The target is a small DUF1508 domain-containing protein from Rhodococcus, and the binder is an antibody Fv. The site combines a helical face, an acidic stretch just beyond it and the edge of a strand, with the target's N-terminus close by. All structures and rankings here come from computer prediction, and none has been measured at the bench.

The target sequence: MSAPHVITLYGARGIGFRWTRRAGNHRVVGAATEDYASKQGAVKNMITANSDIEDCVIRDVTGLASPRSRAARSDLSRGPLGGAE

The starting Fv: VH: EVQLVESGGGLVQPGKSLKLSCEASGFVDISLGSHWVRQAPGRGLESVAYINYDGDKIKYADAVKGRFTVSRDNAKNLLFLQMNILKSEDTAMYYCARPYNRIQYWGQGTMVTVSS VL: DIQMTQSPSSLPASLGDRVTINCQASQDISDKLNWYQQKPGKAPKLLIYYTSNLADGVPSRFSGSGSGRDSSFTISSLESEDIGSYYCQQHYDLFLTFGPGTKLEIK

Here is the predicted structure of the unmutated complex.
Amino acid sequence: MSAPHVITLYGARGIGFRWTRRAGNHRVVGAATEDYASKQGAVKNMITANSDIEDCVIRDVTGLASPRSRAARSDLSRGPLGGAE
Amino acid sequence: EVQLVESGGGLVQPGKSLKLSCEASGFVDISLGSHWVRQAPGRGLESVAYINYDGDKIKYADAVKGRFTVSRDNAKNLLFLQMNILKSEDTAMYYCARPYNRIQYWGQGTMVTVSS
Amino acid sequence: DIQMTQSPSSLPASLGDRVTINCQASQDISDKLNWYQQKPGKAPKLLIYYTSNLADGVPSRFSGSGSGRDSSFTISSLESEDIGSYYCQQHYDLFLTFGPGTKLEIK
């Protein structure tokens, strides 16, 4: 039984909202391709882009003005770290 | 803490209508697919309706098609079941259920009794 | 709809027994199967999710296994608090379906 993928939803109003998806090996295998002005817009994109989202663990760190929220964004800037899936 | 609370049940006569509500709290603002499940007294569990996040995928049990309508208000974390043309066989405890982080969560139910 | 069956429908057992309940789906449902316990007058309580994962606070005497069409639920040593009805439920399809239930009773 493989570890579930984790989708992290992050950002804040005025900054923009994004998400990243990590596989069990912690590699990024998906991400939002743009900033969303609202959390609802990012959530809609996240659901649309991940048809298997009910099998995933969702981490919502939106609204946090913390190093963790900034760290999640810097992970996105590196692009996908995982294999071809 | 994740919590689901149903309301709107009661005693009604056949042919009448009721609207059930389910309020979700403690969930992240991410409202995944949501379900209405019922259980007639002394009977098993039966799915009644399903609605996805956007409301563009909806499914009903055959026994309720054309009479029941499921809807949701994502901004208020509310799920609804409009029940029209109620029949005695609709008498049941009605639960809302939804998945969150791979766990299926359930409310405590609201009782609907359809009797003359 | 995905049809779900359970066996047995009624299961008389003694305290300390190992009990097993079987569940079958009309098609392959992968590992997308839950097990619930229900006490009279109460909502279903999730015991096992995704075939074999224990829900929080569920004793380790409960377990689940299987894949595809066939799944099973086991209580390693029956305790008096385990009396009730047990349901399997698939979530492979958007429209959930349930097994008809197994009533676990003291023999």

Residues are numbered sequentially along each chain, not by an antibody scheme. Binder positions are marked VH or VL.

In the starting model, CDR-H1 spans much of the site. VH V28 rests against target D60, VH D29 forms a salt bridge with target K39, and VH I30 and L32 meet target I58 and E54, respectively. VH Y53 covers target V43 and I47 on the helical face, while CDR-H3 reaches the strand and the residues leading into it. VL K32 pairs with target D55, and VL Y50 sits alongside. Each variant is compared with the reference, the best design up to that point, which at first is this starting Fv.

The first variant, VH S31G+N101L, ranks far worse, and the model cannot place it reliably on the target. VH S31, in CDR-H1, has no consistent contact in the reference. VH N101, in CDR-H3, lies against target V57 and hydrogen bonds to the backbone of target I58. Leucine is similar in size but lacks the amide that suits an exposed strand edge. That is a plausible cause, though the glycine could also unsettle CDR-H1, and the two effects cannot be separated.

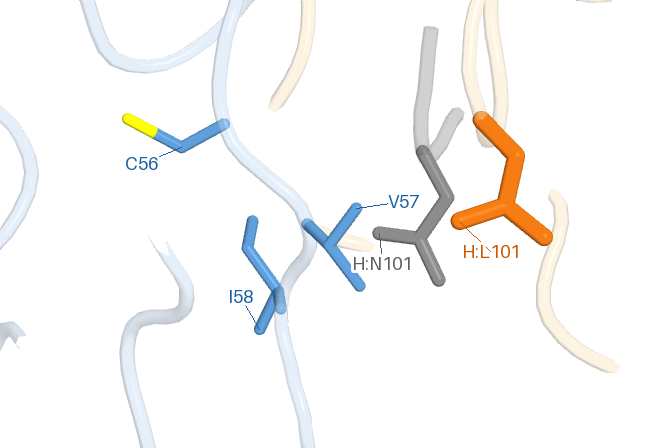
VH N101L overlaid on the reference pose near target C56, V57 and I58, with the old side chain in gray, the new one in orange and target residues in blue. Dashes in these pictures mark polar contacts in a single prediction; the text counts only contacts that most of the models share.

With VL Y50F, predicted affinity is lower. This CDR-L2 tyrosine hydrogen bonds to target D55 and to the backbone of target E54. Phenylalanine still leans on D55 and also touches target M1, but the hydrogen bonds are gone. Since the side chains differ only by a hydroxyl, that group appears to be worth more beside this acidic stretch than the added nonpolar contact.

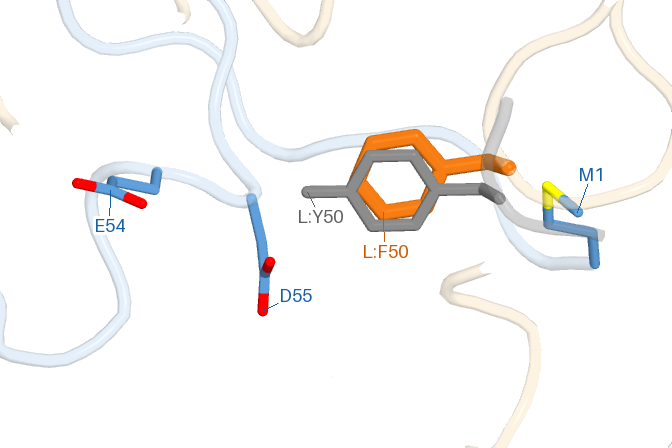
VL Y50F with target M1, E54 and D55.

VH P99I is strongly disfavored by the calculation. The proline sits at the base of CDR-H3, against target E54, and with isoleucine no dependable binding mode emerges. Proline restricts the backbone, so a branched replacement may change the shape of the loop as well as the local fit.

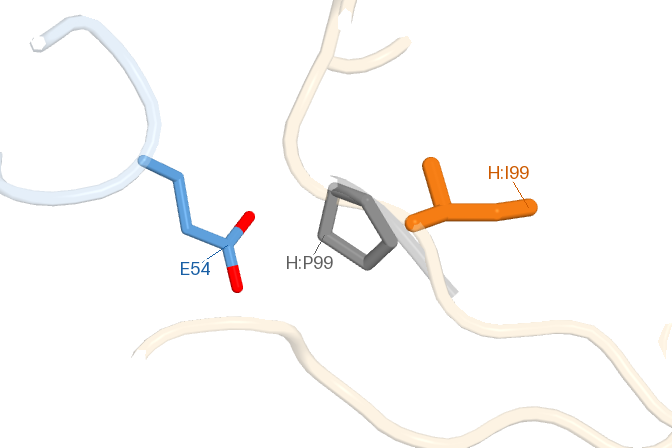
VH P99I overlaid on the reference pose beside target E54.

VH R102A ranks much worse. In the reference, this CDR-H3 arginine stretches across target P4, D55 and C56, bringing a positive charge close to an acidic residue. Alanine offers neither the reach nor the charge, and the prediction no longer settles on an interface.

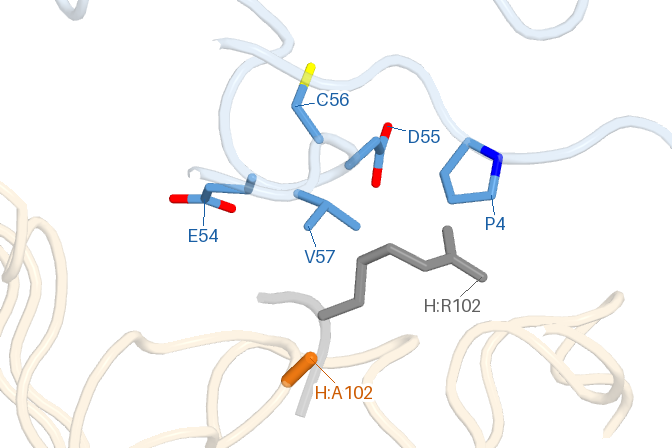
VH R102A with target P4 and E54 through V57.

Predicted affinity is also far lower for VH R102K, whose position on the target is uncertain. Lysine keeps the charge and much of the length, so these alone seem insufficient. Arginine's flat guanidinium group, which can both lie against a surface and donate hydrogen bonds, may be what suits this spot.

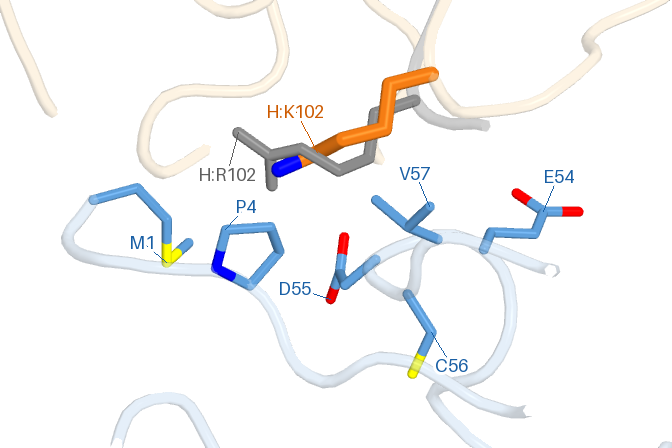
VH R102K with target M1, P4 and E54 through V57.

The calculation heavily disfavors VH G33S+R102T and finds no convincing arrangement for the complex. VH G33, in CDR-H1, only grazes target E54 in the reference, while threonine is too short to span the surface that VH R102 covers. Given the other substitutions at 102, losing arginine could account for the result, which says little about the serine.

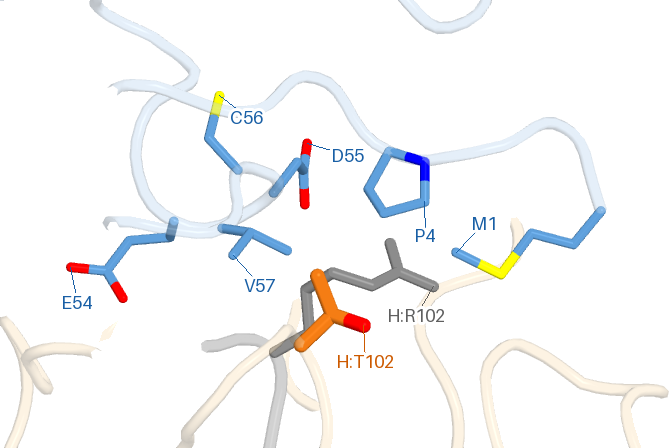
VH R102T with target M1, P4 and E54 through V57.

VH R102V ranks far below the reference, again without a well-defined pose. Valine might seem a reasonable neighbor for target P4 and C56, but it is short, branched and has nothing polar to offer target D55. A compact hydrophobic group apparently cannot stand in for arginine.

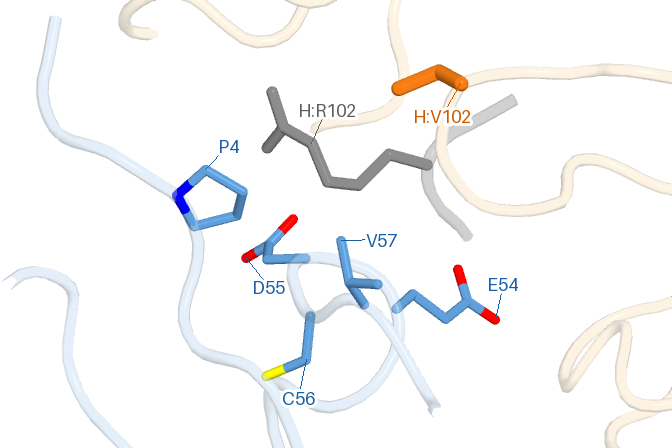
VH R102V overlaid on the reference pose near target P4 and E54 through V57.

VH D54N leaves the ranking about the same. The CDR-H2 aspartate only brushes target K44, whereas asparagine sits more fully against it and hydrogen bonds to target T48. The new contacts may be offset by giving up a negative charge near a lysine. The starting design remains the reference.

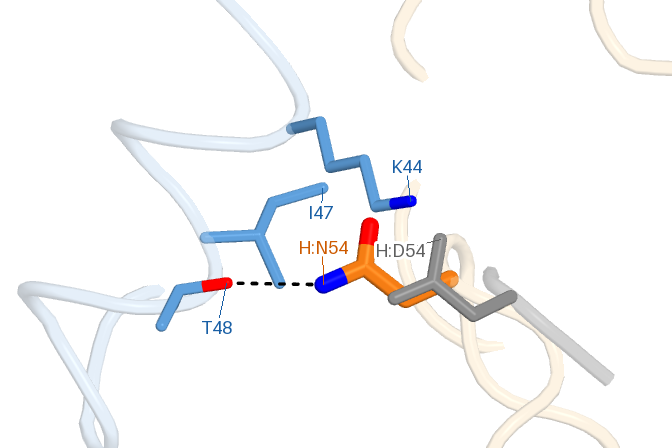
VH D54N with target K44, I47 and T48.

For VH V28G, predicted affinity is higher. Valine's contact with target D60 disappears, and the glycine backbone instead hydrogen bonds to target K39. Elsewhere, VH Y53 trades its contact with target V43 for one with K44. A greasy side chain is a poor partner for aspartate, and glycine's flexibility probably lets CDR-H1 turn its backbone toward the lysine. This variant becomes the reference.

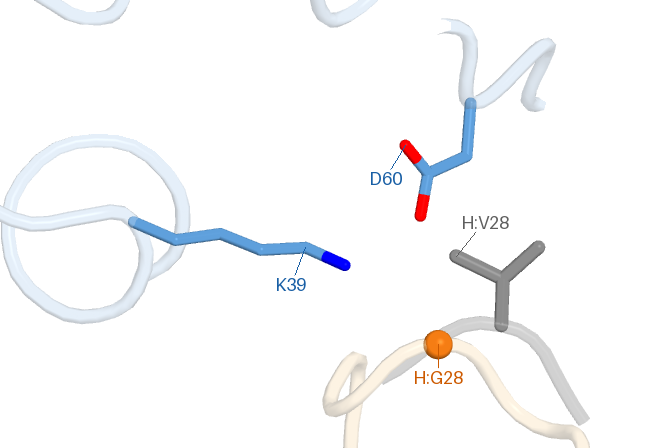
VH V28G with target K39 and D60.

On this background, VH R102K ranks far worse. This time there is a modelled interface to inspect. Arginine in the reference contacts target P4, D55 and C56 and hydrogen bonds to the D55 backbone, but lysine keeps only the contact with D55. VH D29 gains contact with target K39, which does not make up the difference. The comparison supports the idea that arginine's shape and bonding geometry matter beyond its charge.

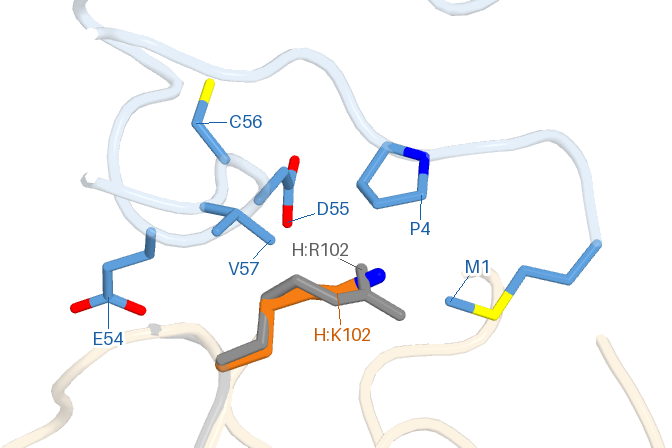
VH R102K on the V28G background, with target M1, P4 and E54 through V57.

VH D54N+N101R is disfavored by a wide margin in the calculation. VH N54 lies against target K44 and I47, but VH R101 has no lasting contact, giving up asparagine's hold on target V57 and I58. The rest of the interface shifts too. VH D29, L32 and G33 gain interactions, while VH P99 leaves target E54 and the hydrogen bonds from VH G28 and R102 are lost. Because D54N alone was neutral on the earlier background, N101R is the likelier cause, perhaps because arginine is too long to meet the strand edge.

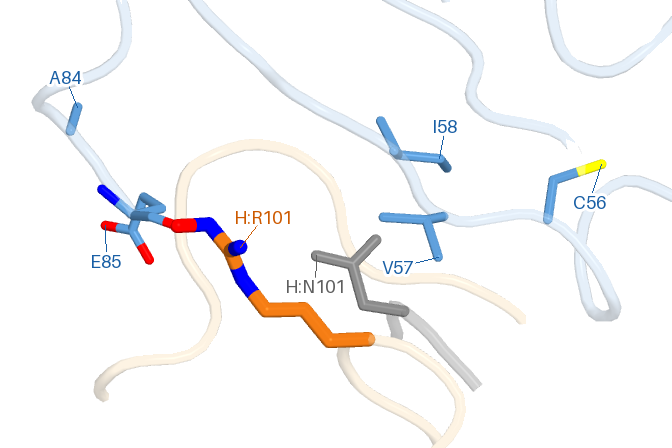
VH N101R with target C56, V57, I58, A84 and E85.

Predicted affinity is much lower with VH R102H, and the model cannot dock the Fv with any certainty. Histidine is flat and can hydrogen bond, but it is shorter than arginine and mostly uncharged at neutral pH. It probably cannot span target P4, D55 and C56 in the same way.

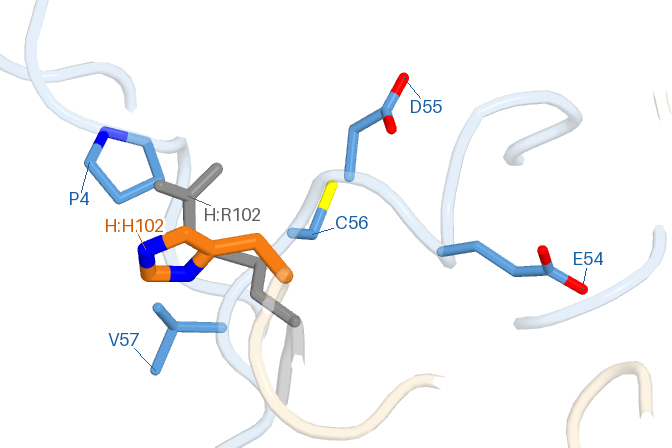
VH R102H with target P4 and E54 through V57.

VH I30E ranks substantially worse. In the current reference, this CDR-H1 isoleucine nestles among target V43, M46 and I58, a hydrophobic patch where helix meets strand. Glutamate still touches M46 and I58 but loses V43. The VH G28 hydrogen bond to target K39 and the VH Y53 contact with target K44 go as well. Placing a carboxylate against nonpolar residues is likely costly, and the disturbance seems to spread to its neighbors.

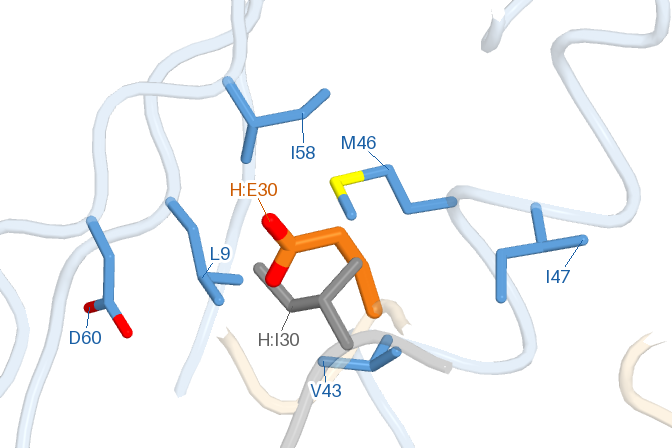
VH I30E with target L9, V43, M46, I47, I58 and D60.

VH Y100G is sharply disfavored by the calculation, with no trustworthy pose. The tyrosine makes only glancing contact with target I58, so direct contacts do not explain the drop. It sits within CDR-H3, between VH P99 and N101, and glycine may leave that loop too flexible or poorly supported.

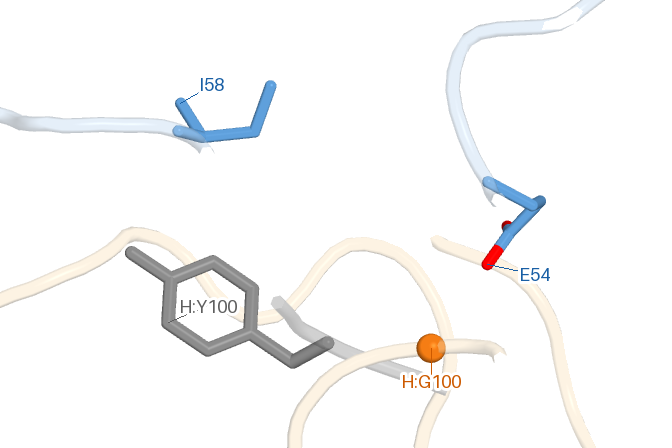
VH Y100G with target E54 and I58.

VH G33S, now on its own, ranks better. Where glycine hardly reached target E54, serine hydrogen bonds to it through both backbone and side chain. A small hydroxyl donor is a natural partner for a nearby glutamate. The earlier result for VH G33S+R102T therefore most likely reflects the missing arginine, although the background also differed. The reference now carries VH V28G+G33S.

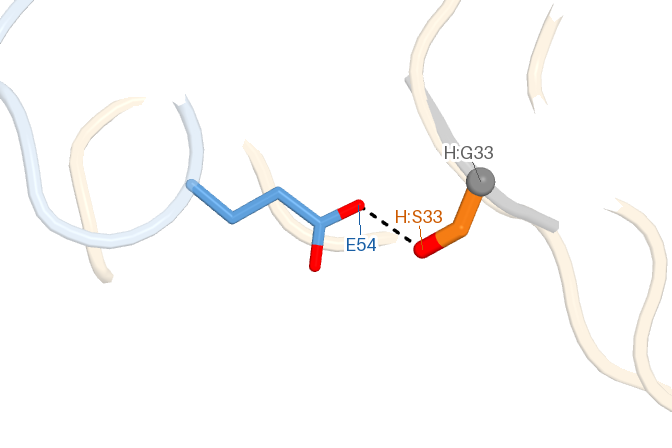
VH G33S beside target E54.

With VH Y53T+Y100L, predicted affinity is higher, and both substitutions are kept. Threonine preserves the CDR-H2 contact with target I47 using a much smaller side chain. Leucine, like the tyrosine before it, only skims target I58, and VH N101 loses its close fit against that residue while keeping the hydrogen bond. The contacts do not explain the gain, and neither substitution can be credited alone. Leucine may give CDR-H3 the support that glycine could not.

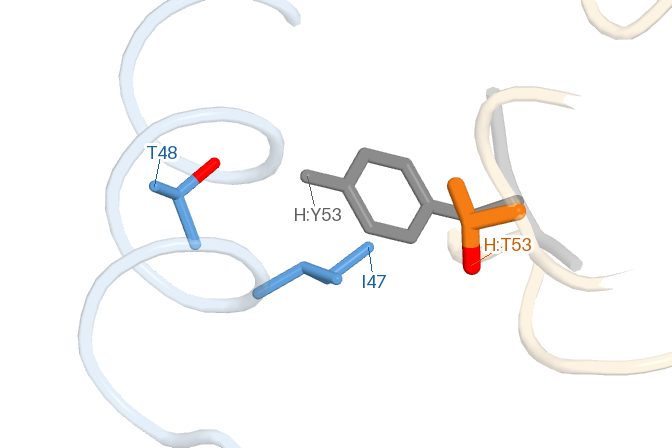
VH Y53T with target I47 and T48.

The best design overall is VH V28G+G33S+Y53T+Y100L, with VL unchanged. It ranks far better than the start, and its interface is predicted with confidence.

Its sequence: VH: EVQLVESGGGLVQPGKSLKLSCEASGFGDISLSSHWVRQAPGRGLESVAYINTDGDKIKYADAVKGRFTVSRDNAKNLLFLQMNILKSEDTAMYYCARPLNRIQYWGQGTMVTVSS VL: DIQMTQSPSSLPASLGDRVTINCQASQDISDKLNWYQQKPGKAPKLLIYYTSNLADGVPSRFSGSGSGRDSSFTISSLESEDIGSYYCQQHYDLFLTFGPGTKLEIK

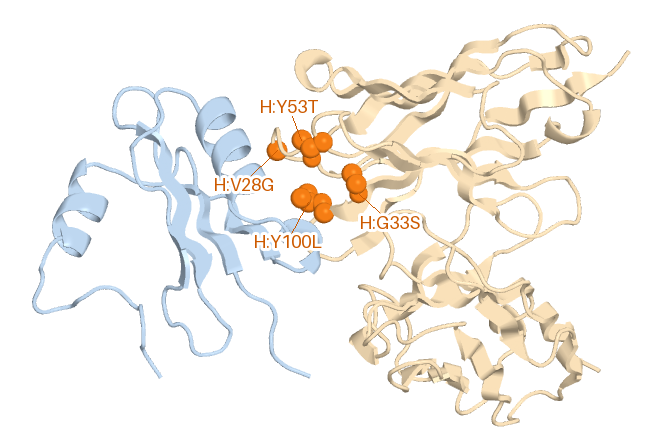
The final complex, with the target in pale blue, the binder in pale orange and side chains that differ from the start as orange spheres.

For this target, the predictions favor a binder that surrounds target E54 and D55 with well-placed polar groups. That means serine at VH 33 and the tyrosine hydroxyl at VL 50, alongside the salt bridge from VL K32, which was never varied. They most consistently favor arginine at VH 102, lying across target P4, D55 and C56, where even lysine falls well short. The rest of CDR-H3 does best with proline at VH 99, a substantial side chain such as leucine at VH 100, and asparagine at VH 101 to meet the target I58 backbone, though the evidence at 101 comes only from paired substitutions.

Toward the helical face, the predictions favor hydrophobic isoleucine at VH 30 against target V43, M46 and I58, and glycine at VH 28, whose backbone can reach target K39. VH L32 and T53 cover target I47, and position 53 does not appear to need an aromatic ring. The changes to avoid are putting a negative charge on the hydrophobic patch, removing hydrogen bond donors beside the acidic stretch, replacing VH R102, and swapping out the proline or introducing glycine at VH 100 in CDR-H3, where even a residue that makes little contact can matter greatly to predicted affinity.